# Substitutions in a minibinder against a Solimonas PqqD family protein

The target is a PqqD family protein from Solimonas.

Target sequence: MNASPQTPAFKASLAKGVTLTRIEGKSVLFSTRTGESYGLNDIGAEMLAKLFAADSLQAAKQIGAEYNAPEAEIHQDLAELVGELAGLKLVEVRK

Starting binder sequence: SNVFFNGGINIGDEEFVKKLSPEERELVEELRRAVERVKREDSEENLREVFRLFAELMKRGVEPYPGIWKRR

Structure prediction before any mutation:
């Protein structure tokens, strides 16, 4: 059953000068433009990896299947994560 | 929910830096210089040096992220 409003599909990529890499077992976003860095937990890093490889709906489907969780809820989490990262100029969002 | 970010203490927070050991403070100073170099010249070598210093601090339980991480 659909538990939340439909959110339009989106695509995203790392912003220019931004890297996402694993250092000492943690996922780190770093911008060479601002010199700022941010940590992601494992779920956040997986969400970005799947989103970058496909789109938000495919990522939500894959993660939902893996964790036995509602696709609509995962899609909303992706939107929130990406919205925060876009506000920090770490990712760019496309349709 | 916003469970995707871990809390942390950034290296620009002088209150946090005051509590570090002399060795940890020296690493933070090196990291600050490395970050300024990669901002001026975005090369693989300069980026690798930033990541090396991140790793050195993280091995010591110091997370050098601005505003997101707390000391474990």
């Amino acid at each position: 059953m659909n538990a939340s409003p439909q959110t339009p599909a989106f695509k995203a990529s790392l912003a220019k000068g931004v890297t996402l890499t694993r250092i000492e077992g943690k996922s780190v976003l770093f911008s060479t433009r601002t010199g700022e860095s941010y940590g992601l937990n494992d779920i956040g890093a997986e969400m970005l990896a799947k989103l970058f490889a496909a789109d938000s709906l495919q990522a939500a489907k894959q993660i939902g299947a893996e964790y036995n969780a509602p696709e609509a809820e995962i899609h909303q989490d992706l939107a929130e994560l990406v919205g925060e990262l876009a506000g920090l100029k770490l990712v760019e969002v496309r349709k | 929910s916003n469970v995707f970010f871990n809390g942390g203490i950034n290296i620009g927070d002088e209150e946090f830096v005051k509590k570090l050991s002399p060795e940890e403070r020296e690493l933070v100073e090196e990291l600050r210089r490395a970050v300024e170099r990669v901002k001026r010249e975005d090369s693989e070598e300069n980026l690798r040096e930033v990541f090396r210093l991140f790793a050195e601090l993280m091995k010591r339980g110091v997370e050098p992220y601005p505003g997101i991480w707390k000391r474990r």

Every structure and effect described here comes from computational prediction of the complex, and none from measurement.

## The second strand and its neighbours

The first step, K70V, gives a design that is predicted to bind better. Lys70, in the binder's second strand, has no stable contact with the target. In a shifted pose, Val70 forms a backbone hydrogen bond to the target's Asn41 and packs against Ile43, Gly44, Met47 and Leu81, a site previously occupied by the binder's Phe4. The binder's first three residues also gain contacts with the target's Asp77 and Glu80. Valine probably suits this largely nonpolar site because it is compact, hydrophobic and favours strands. This variant becomes the parent sequence, the best design so far and the basis for subsequent substitutions.

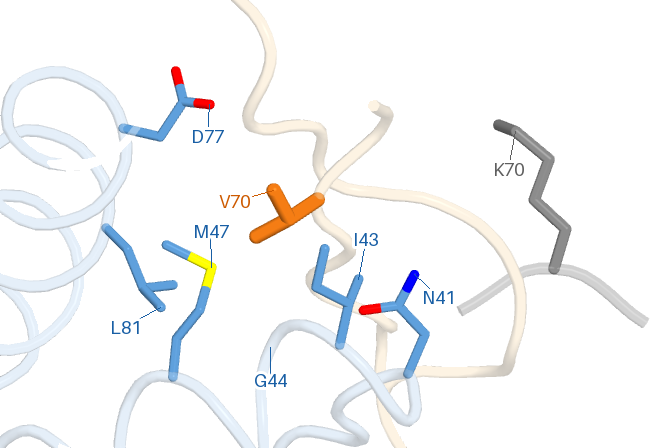
K70V near the target's Asn41, Ile43, Met47 and Leu81, with the old binder laid onto the new pose, the old side chain in gray, the new one in orange and target residues in blue. Dashes in these pictures mark polar contacts in a single prediction; the text goes by what most predictions agree on, which may be fewer bonds.

With F54L/Y65T, the binder is predicted to bind far worse, and the pair is discarded. Phe54, in its third helix, lies against the target's Ile23, Phe30 and Ser37, of which leucine reaches only Ile23. Tyr65, in the following loop, covers the target's Val28, Ser37, Tyr38 and Gly39, whereas threonine only grazes Tyr38. The pose also moves. Losing two broad aromatic surfaces is a plausible cause, although the cost cannot be divided between them.

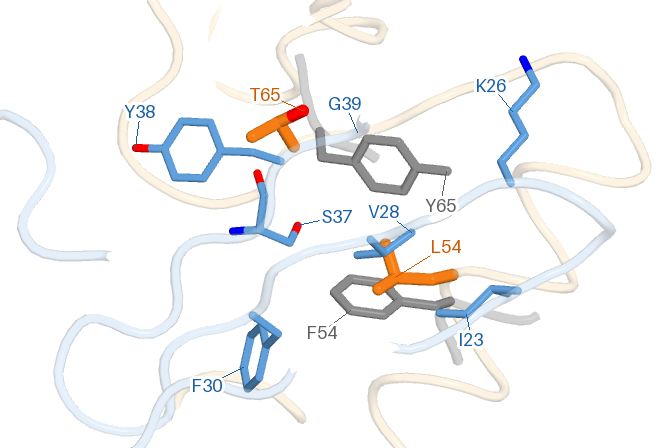
F54L/Y65T with the target's Ile23, Val28, Phe30, Ser37, Tyr38 and Gly39.

I68V is predicted to bind worse than the parent sequence, which is retained. Ile68, in the second strand, packs against the target's Tyr38 and Leu40 and pairs its backbone with Gly39 and Asn41. Valine keeps only the Tyr38 contact. It is just one methyl group smaller, which suggests that isoleucine's reach to Leu40 helps seat the strand for hydrogen bonding.

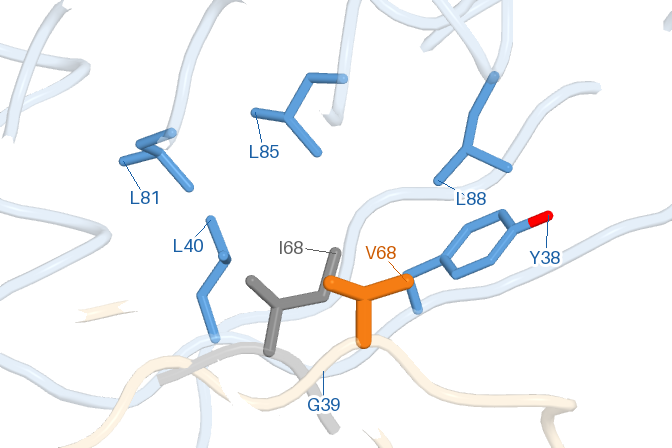
I68V beside the target's Tyr38, Gly39 and Leu40.

## The amino terminus and the paired strands

S1G leaves predicted binding about the same and is not adopted. The binder's terminal Ser1 forms a hydrogen bond to the target's Glu80, which glycine hardly contacts. The backbone of the neighbouring Asn2 bonds to Glu80 instead, perhaps making up for the loss.

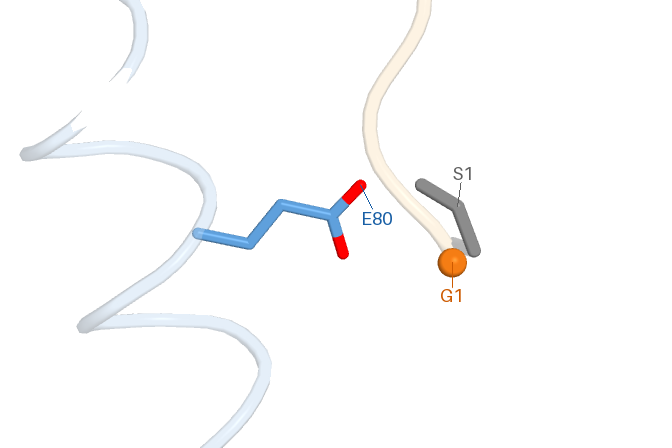
S1G next to the target's Glu80.

The next step, I68K, yields a binder that is predicted to bind worse, so Ile68 stays. Lysine holds none of isoleucine's packing or backbone bonds. The pose shifts, the binder's Ser1 and Asn2 lose their partners, and its Phe4 returns to the target's Asn41 and Ile43. A charged side chain seems poorly suited to lying against the target's Tyr38 and Leu40, and the binder's first strand appears to replace the second only imperfectly.

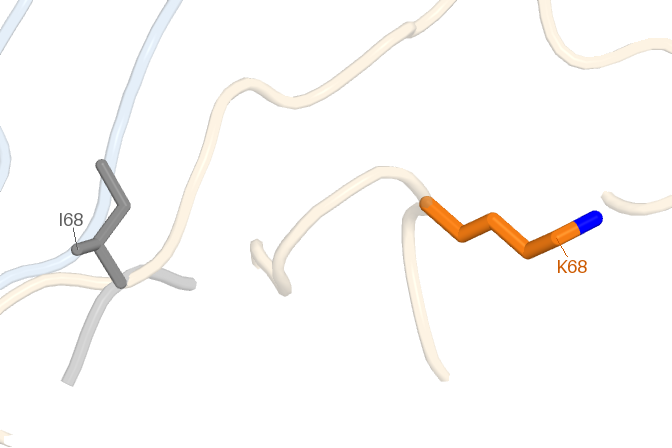
I68K, with the old binder laid onto the new pose.

F5L makes no appreciable difference to predicted binding, and the parent sequence is unchanged. Phe5, in the binder's first strand, touches the target's Tyr38, Glu84 and Leu88, while leucine touches only Tyr38. Packing against the two helical residues therefore seems to contribute little.

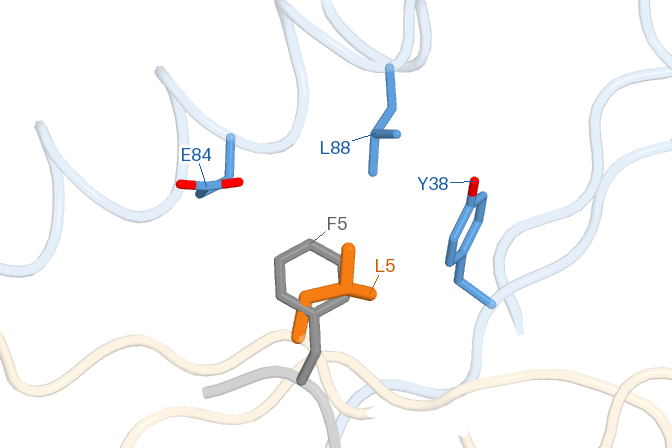
F5L with the target's Tyr38, Glu84 and Leu88.

## The loop over Val28 and the strand that follows

The Y65F variant is predicted to bind better and becomes the parent sequence. Phe65 covers the same target residues as tyrosine: Val28, Ser37, Tyr38 and Gly39. The only contact that changes is the loss of one between the binder's Met58 and the target's Lys26, so the contacts do not explain the gain. Possibly the ring is what matters, and a hydroxyl with no hydrogen bond to the target is costly to bury.

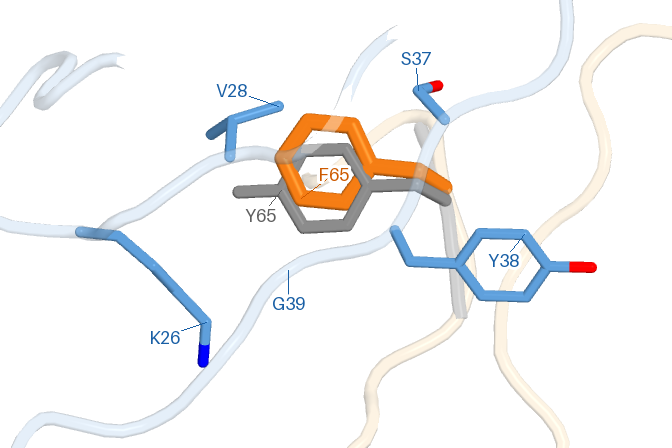
Y65F with the target's Lys26, Val28, Ser37, Tyr38 and Gly39.

Combining two substitutions as F65H/R72E gives a design predicted to bind worse, and neither is kept. His65 retains the target's Val28, Ser37 and Tyr38 and adds a hydrogen bond to Ser37, but loses Gly39. At the binder's carboxyl terminus, Arg72 packs against the target's Ile43 and Tyr67, whereas glutamate only brushes Ile43. The smaller, more polar ring could be responsible, as could the charge reversal near an acidic target helix.

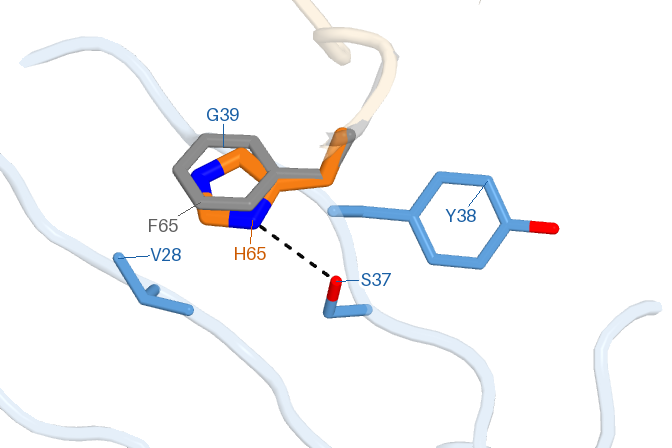
F65H with the target's Val28, Ser37, Tyr38 and Gly39.

S1N/V70K is predicted to bind far worse and is set aside. Asn1 lacks serine's hydrogen bond to the target's Glu80. Lys70 gives up valine's packing against Ile43, Gly44, Met47 and Leu81 and scarcely meets Asn41. The binder's Asn2 and Val3 lose contacts too. The substitutions are not separated here, but the earlier results for K70V and S1G point to position 70 as the likelier cause.

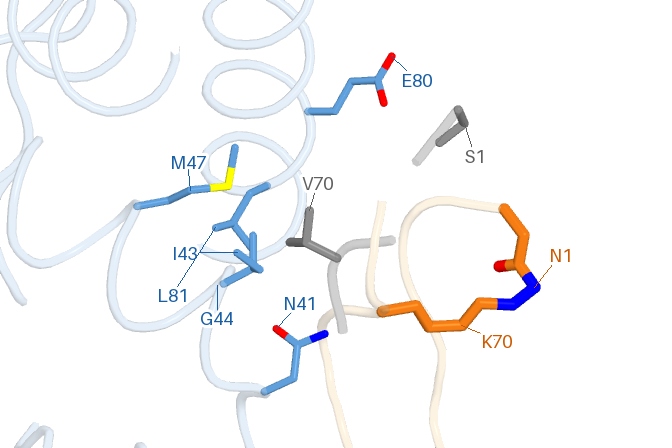
S1N/V70K with the target's Asn41, Ile43, Met47, Glu80 and Leu81.

After I68S, the design is predicted to bind far worse, and the parent sequence again stands. Serine makes no lasting contact where isoleucine packs on the target's Tyr38 and Leu40 and bonds to Gly39 and Asn41. The binder moves, and its Ser1 and Asn2 detach. Together with valine and lysine, this suggests that the position needs both hydrophobicity and sufficient bulk, although the contacts do not show why serine costs more than lysine.

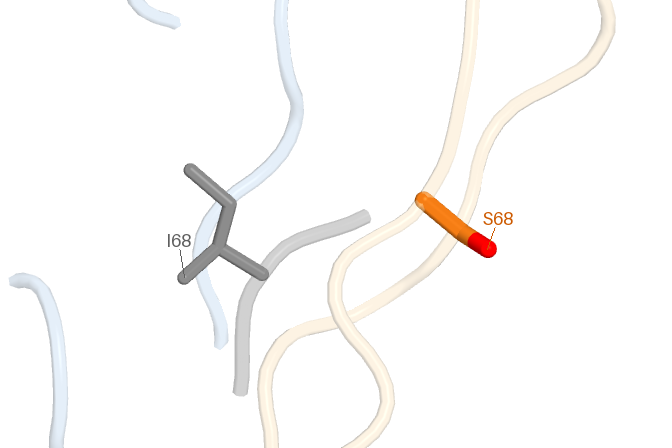
I68S, with the old binder superimposed on the new pose.

## Contacts around the rim

Although chemically conservative, E63D is predicted to bind worse, and it is not carried forward. Glu63, in the loop after the binder's third helix, forms a salt bridge with the target's Lys26 and also packs against it. Aspartate preserves the salt bridge but not the packing, and the binder's Phe54 loses contact with the target's Val28. Charge alone thus seems insufficient, and glutamate's extra methylene may let the loop sit more comfortably.

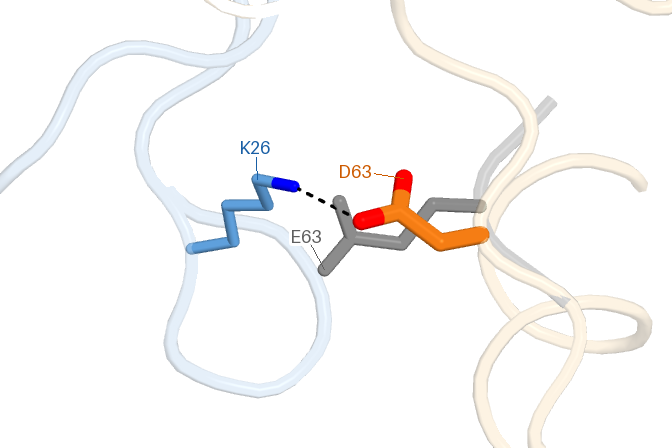
E63D opposite the target's Lys26.

For G67H, predicted binding is essentially unchanged, so glycine remains. Gly67, in the binder's second strand, makes only marginal contact with the target's Gly39. Histidine packs against it, while the binder's Phe5 loses the target's Glu84 and Leu88. There appears to be room for a side chain here, but this one brings no net benefit.

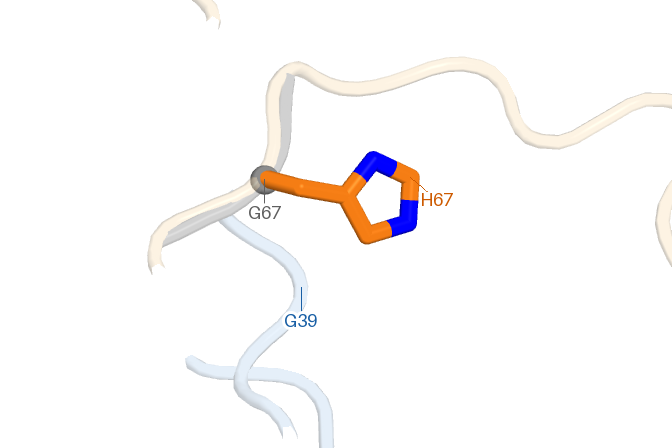
G67H beside the target's Gly39.

The binder carrying N2E is predicted to bind worse and is dropped. Its parent's Asn2 packs against the target's Asp77 and forms a hydrogen bond with it. Glutamate has no persistent contact, and the bond from the binder's Ser1 to the target's Glu80 also disappears. Repulsion is a likely reason, since a negative charge replaces a hydrogen bond donor beside an acidic helix face.

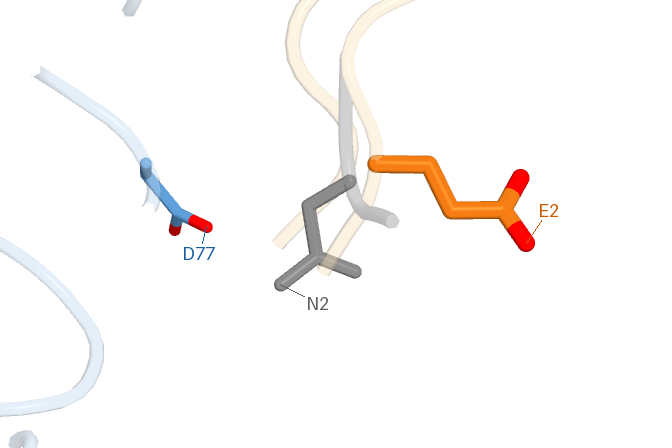
N2E near the target's Asp77.

D42E is predicted to bind about as well as the parent sequence, which keeps its aspartate. In the loop after the binder's second helix, both residues pack against the target's Thr32 and form a hydrogen bond with it. Unlike position 63, this site appears indifferent to the length of the acidic side chain.

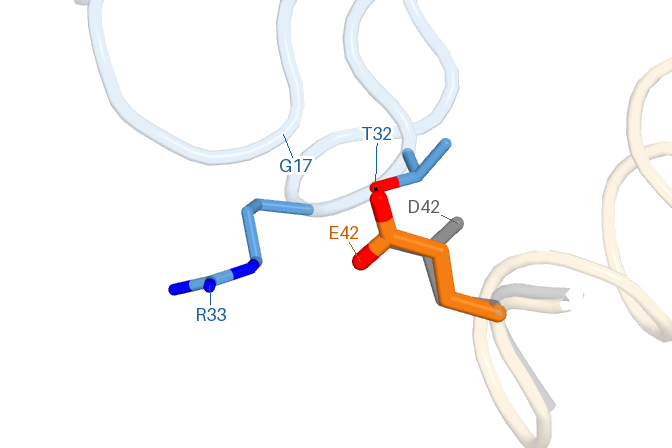
D42E with the target's Thr32 and Arg33.

## The Met47 site and the flanks of the strands

The V70R design is predicted to bind far worse and is rejected. Arginine abandons valine's backbone bond to the target's Asn41 and its packing against Ile43, Gly44, Met47 and Leu81. In an altered pose it forms a salt bridge with the target's Glu84, while the binder's first three residues lose contacts. The new ion pair apparently cannot repay the loss of hydrophobic packing.

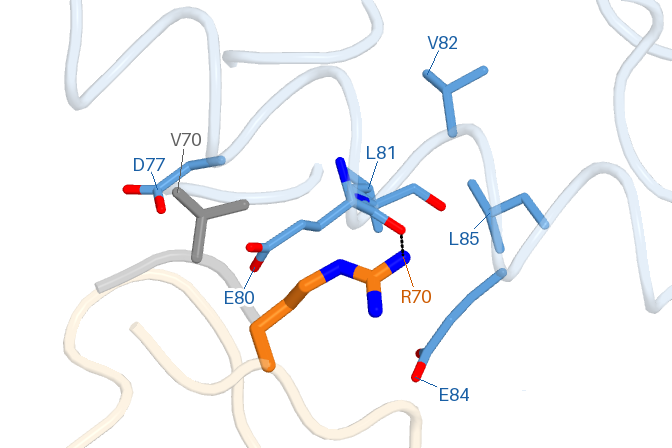
V70R near the target's Glu80, Leu81, Glu84 and Leu85, with the old binder laid onto the new pose.

With the opposite charge, V70D is also predicted to bind far worse, and Val70 stays. Aspartate makes only slight contact with the target's Asn41 and none of valine's packing, and the binder's Ser1 and Asn2 again lose their hydrogen bonds. Lysine, arginine and aspartate all leave the nonpolar site, suggesting that it disfavours charge of either sign.

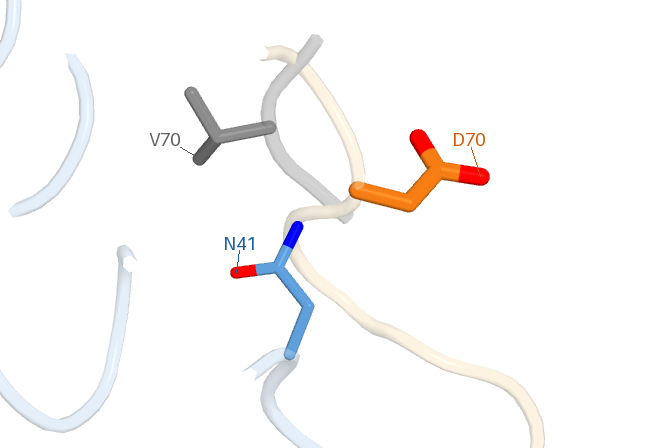
V70D next to the target's Asn41, with the old binder laid onto the new pose.

F5Y/G67I is predicted to bind better, and both substitutions enter the parent sequence. Tyr5 keeps phenylalanine's packing against the target's Tyr38 and Glu84, loses Leu88 and adds a hydrogen bond to Glu84. Ile67 packs against the target's Lys26 and Gly39, where glycine offers almost nothing. A hydroxyl suits the nearby carboxylate, and a β-branched residue suits a strand, but neither substitution is tested alone, so the gain belongs to the pair.

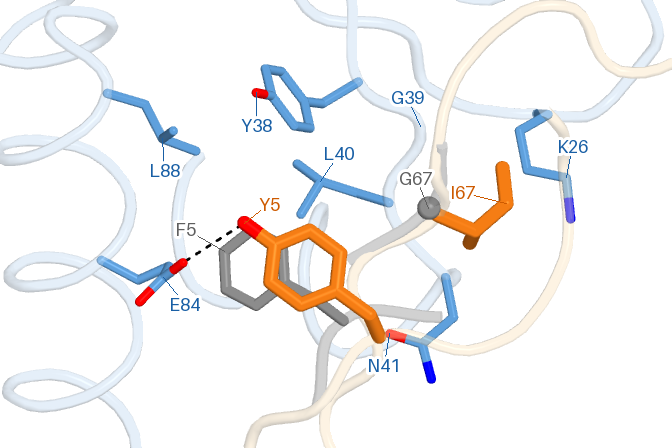
F5Y/G67I with the target's Lys26, Tyr38, Gly39, Glu84 and Leu88.

## What the target asks of a binder

The best design overall carries F5Y/Y65F/G67I/K70V. It is predicted to bind far better than the starting sequence, and its interface is modelled with confidence.

Final binder sequence: SNVFYNGGINIGDEEFVKKLSPEERELVEELRRAVERVKREDSEENLREVFRLFAELMKRGVEPFPIIWVRR

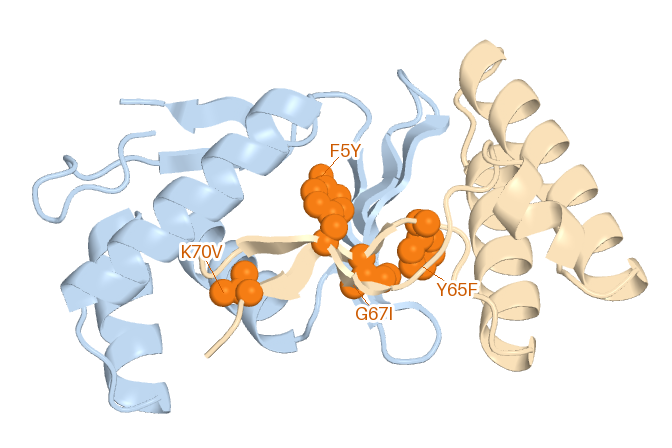
The whole final complex, with the target in pale blue, the binder in pale orange and the side chains that differ from the start as orange spheres.

The predictions favour a binder strand paired with the target's backbone at Gly39 and Asn41 and secured by two hydrophobic side chains. Isoleucine at position 68 packs against the target's Tyr38 and Leu40, and valine at position 70 fills the site formed by Ile43, Gly44, Met47 and Leu81. Just before this strand, they favour phenylalanine over tyrosine at position 65, facing the target's Val28 and Ser37.

The binder's helices cover the target's Ile23 and Phe30 with nonpolar residues, including Val35, Leu47, Phe51 and Phe54, although none is tested individually. At the rim, the predictions favour glutamate at position 63 against the target's Lys26 and asparagine at position 2 against its Asp77. Tyr5 and Ile67 are favoured as a pair, while positions 1 and 42 tolerate the single substitutions tried.

On the same computed evidence, a design should avoid charge at positions 68 and 70, a smaller side chain at 68, an acid at 2, a shorter acid at 63, and the joint loss of the rings at 54 and 65.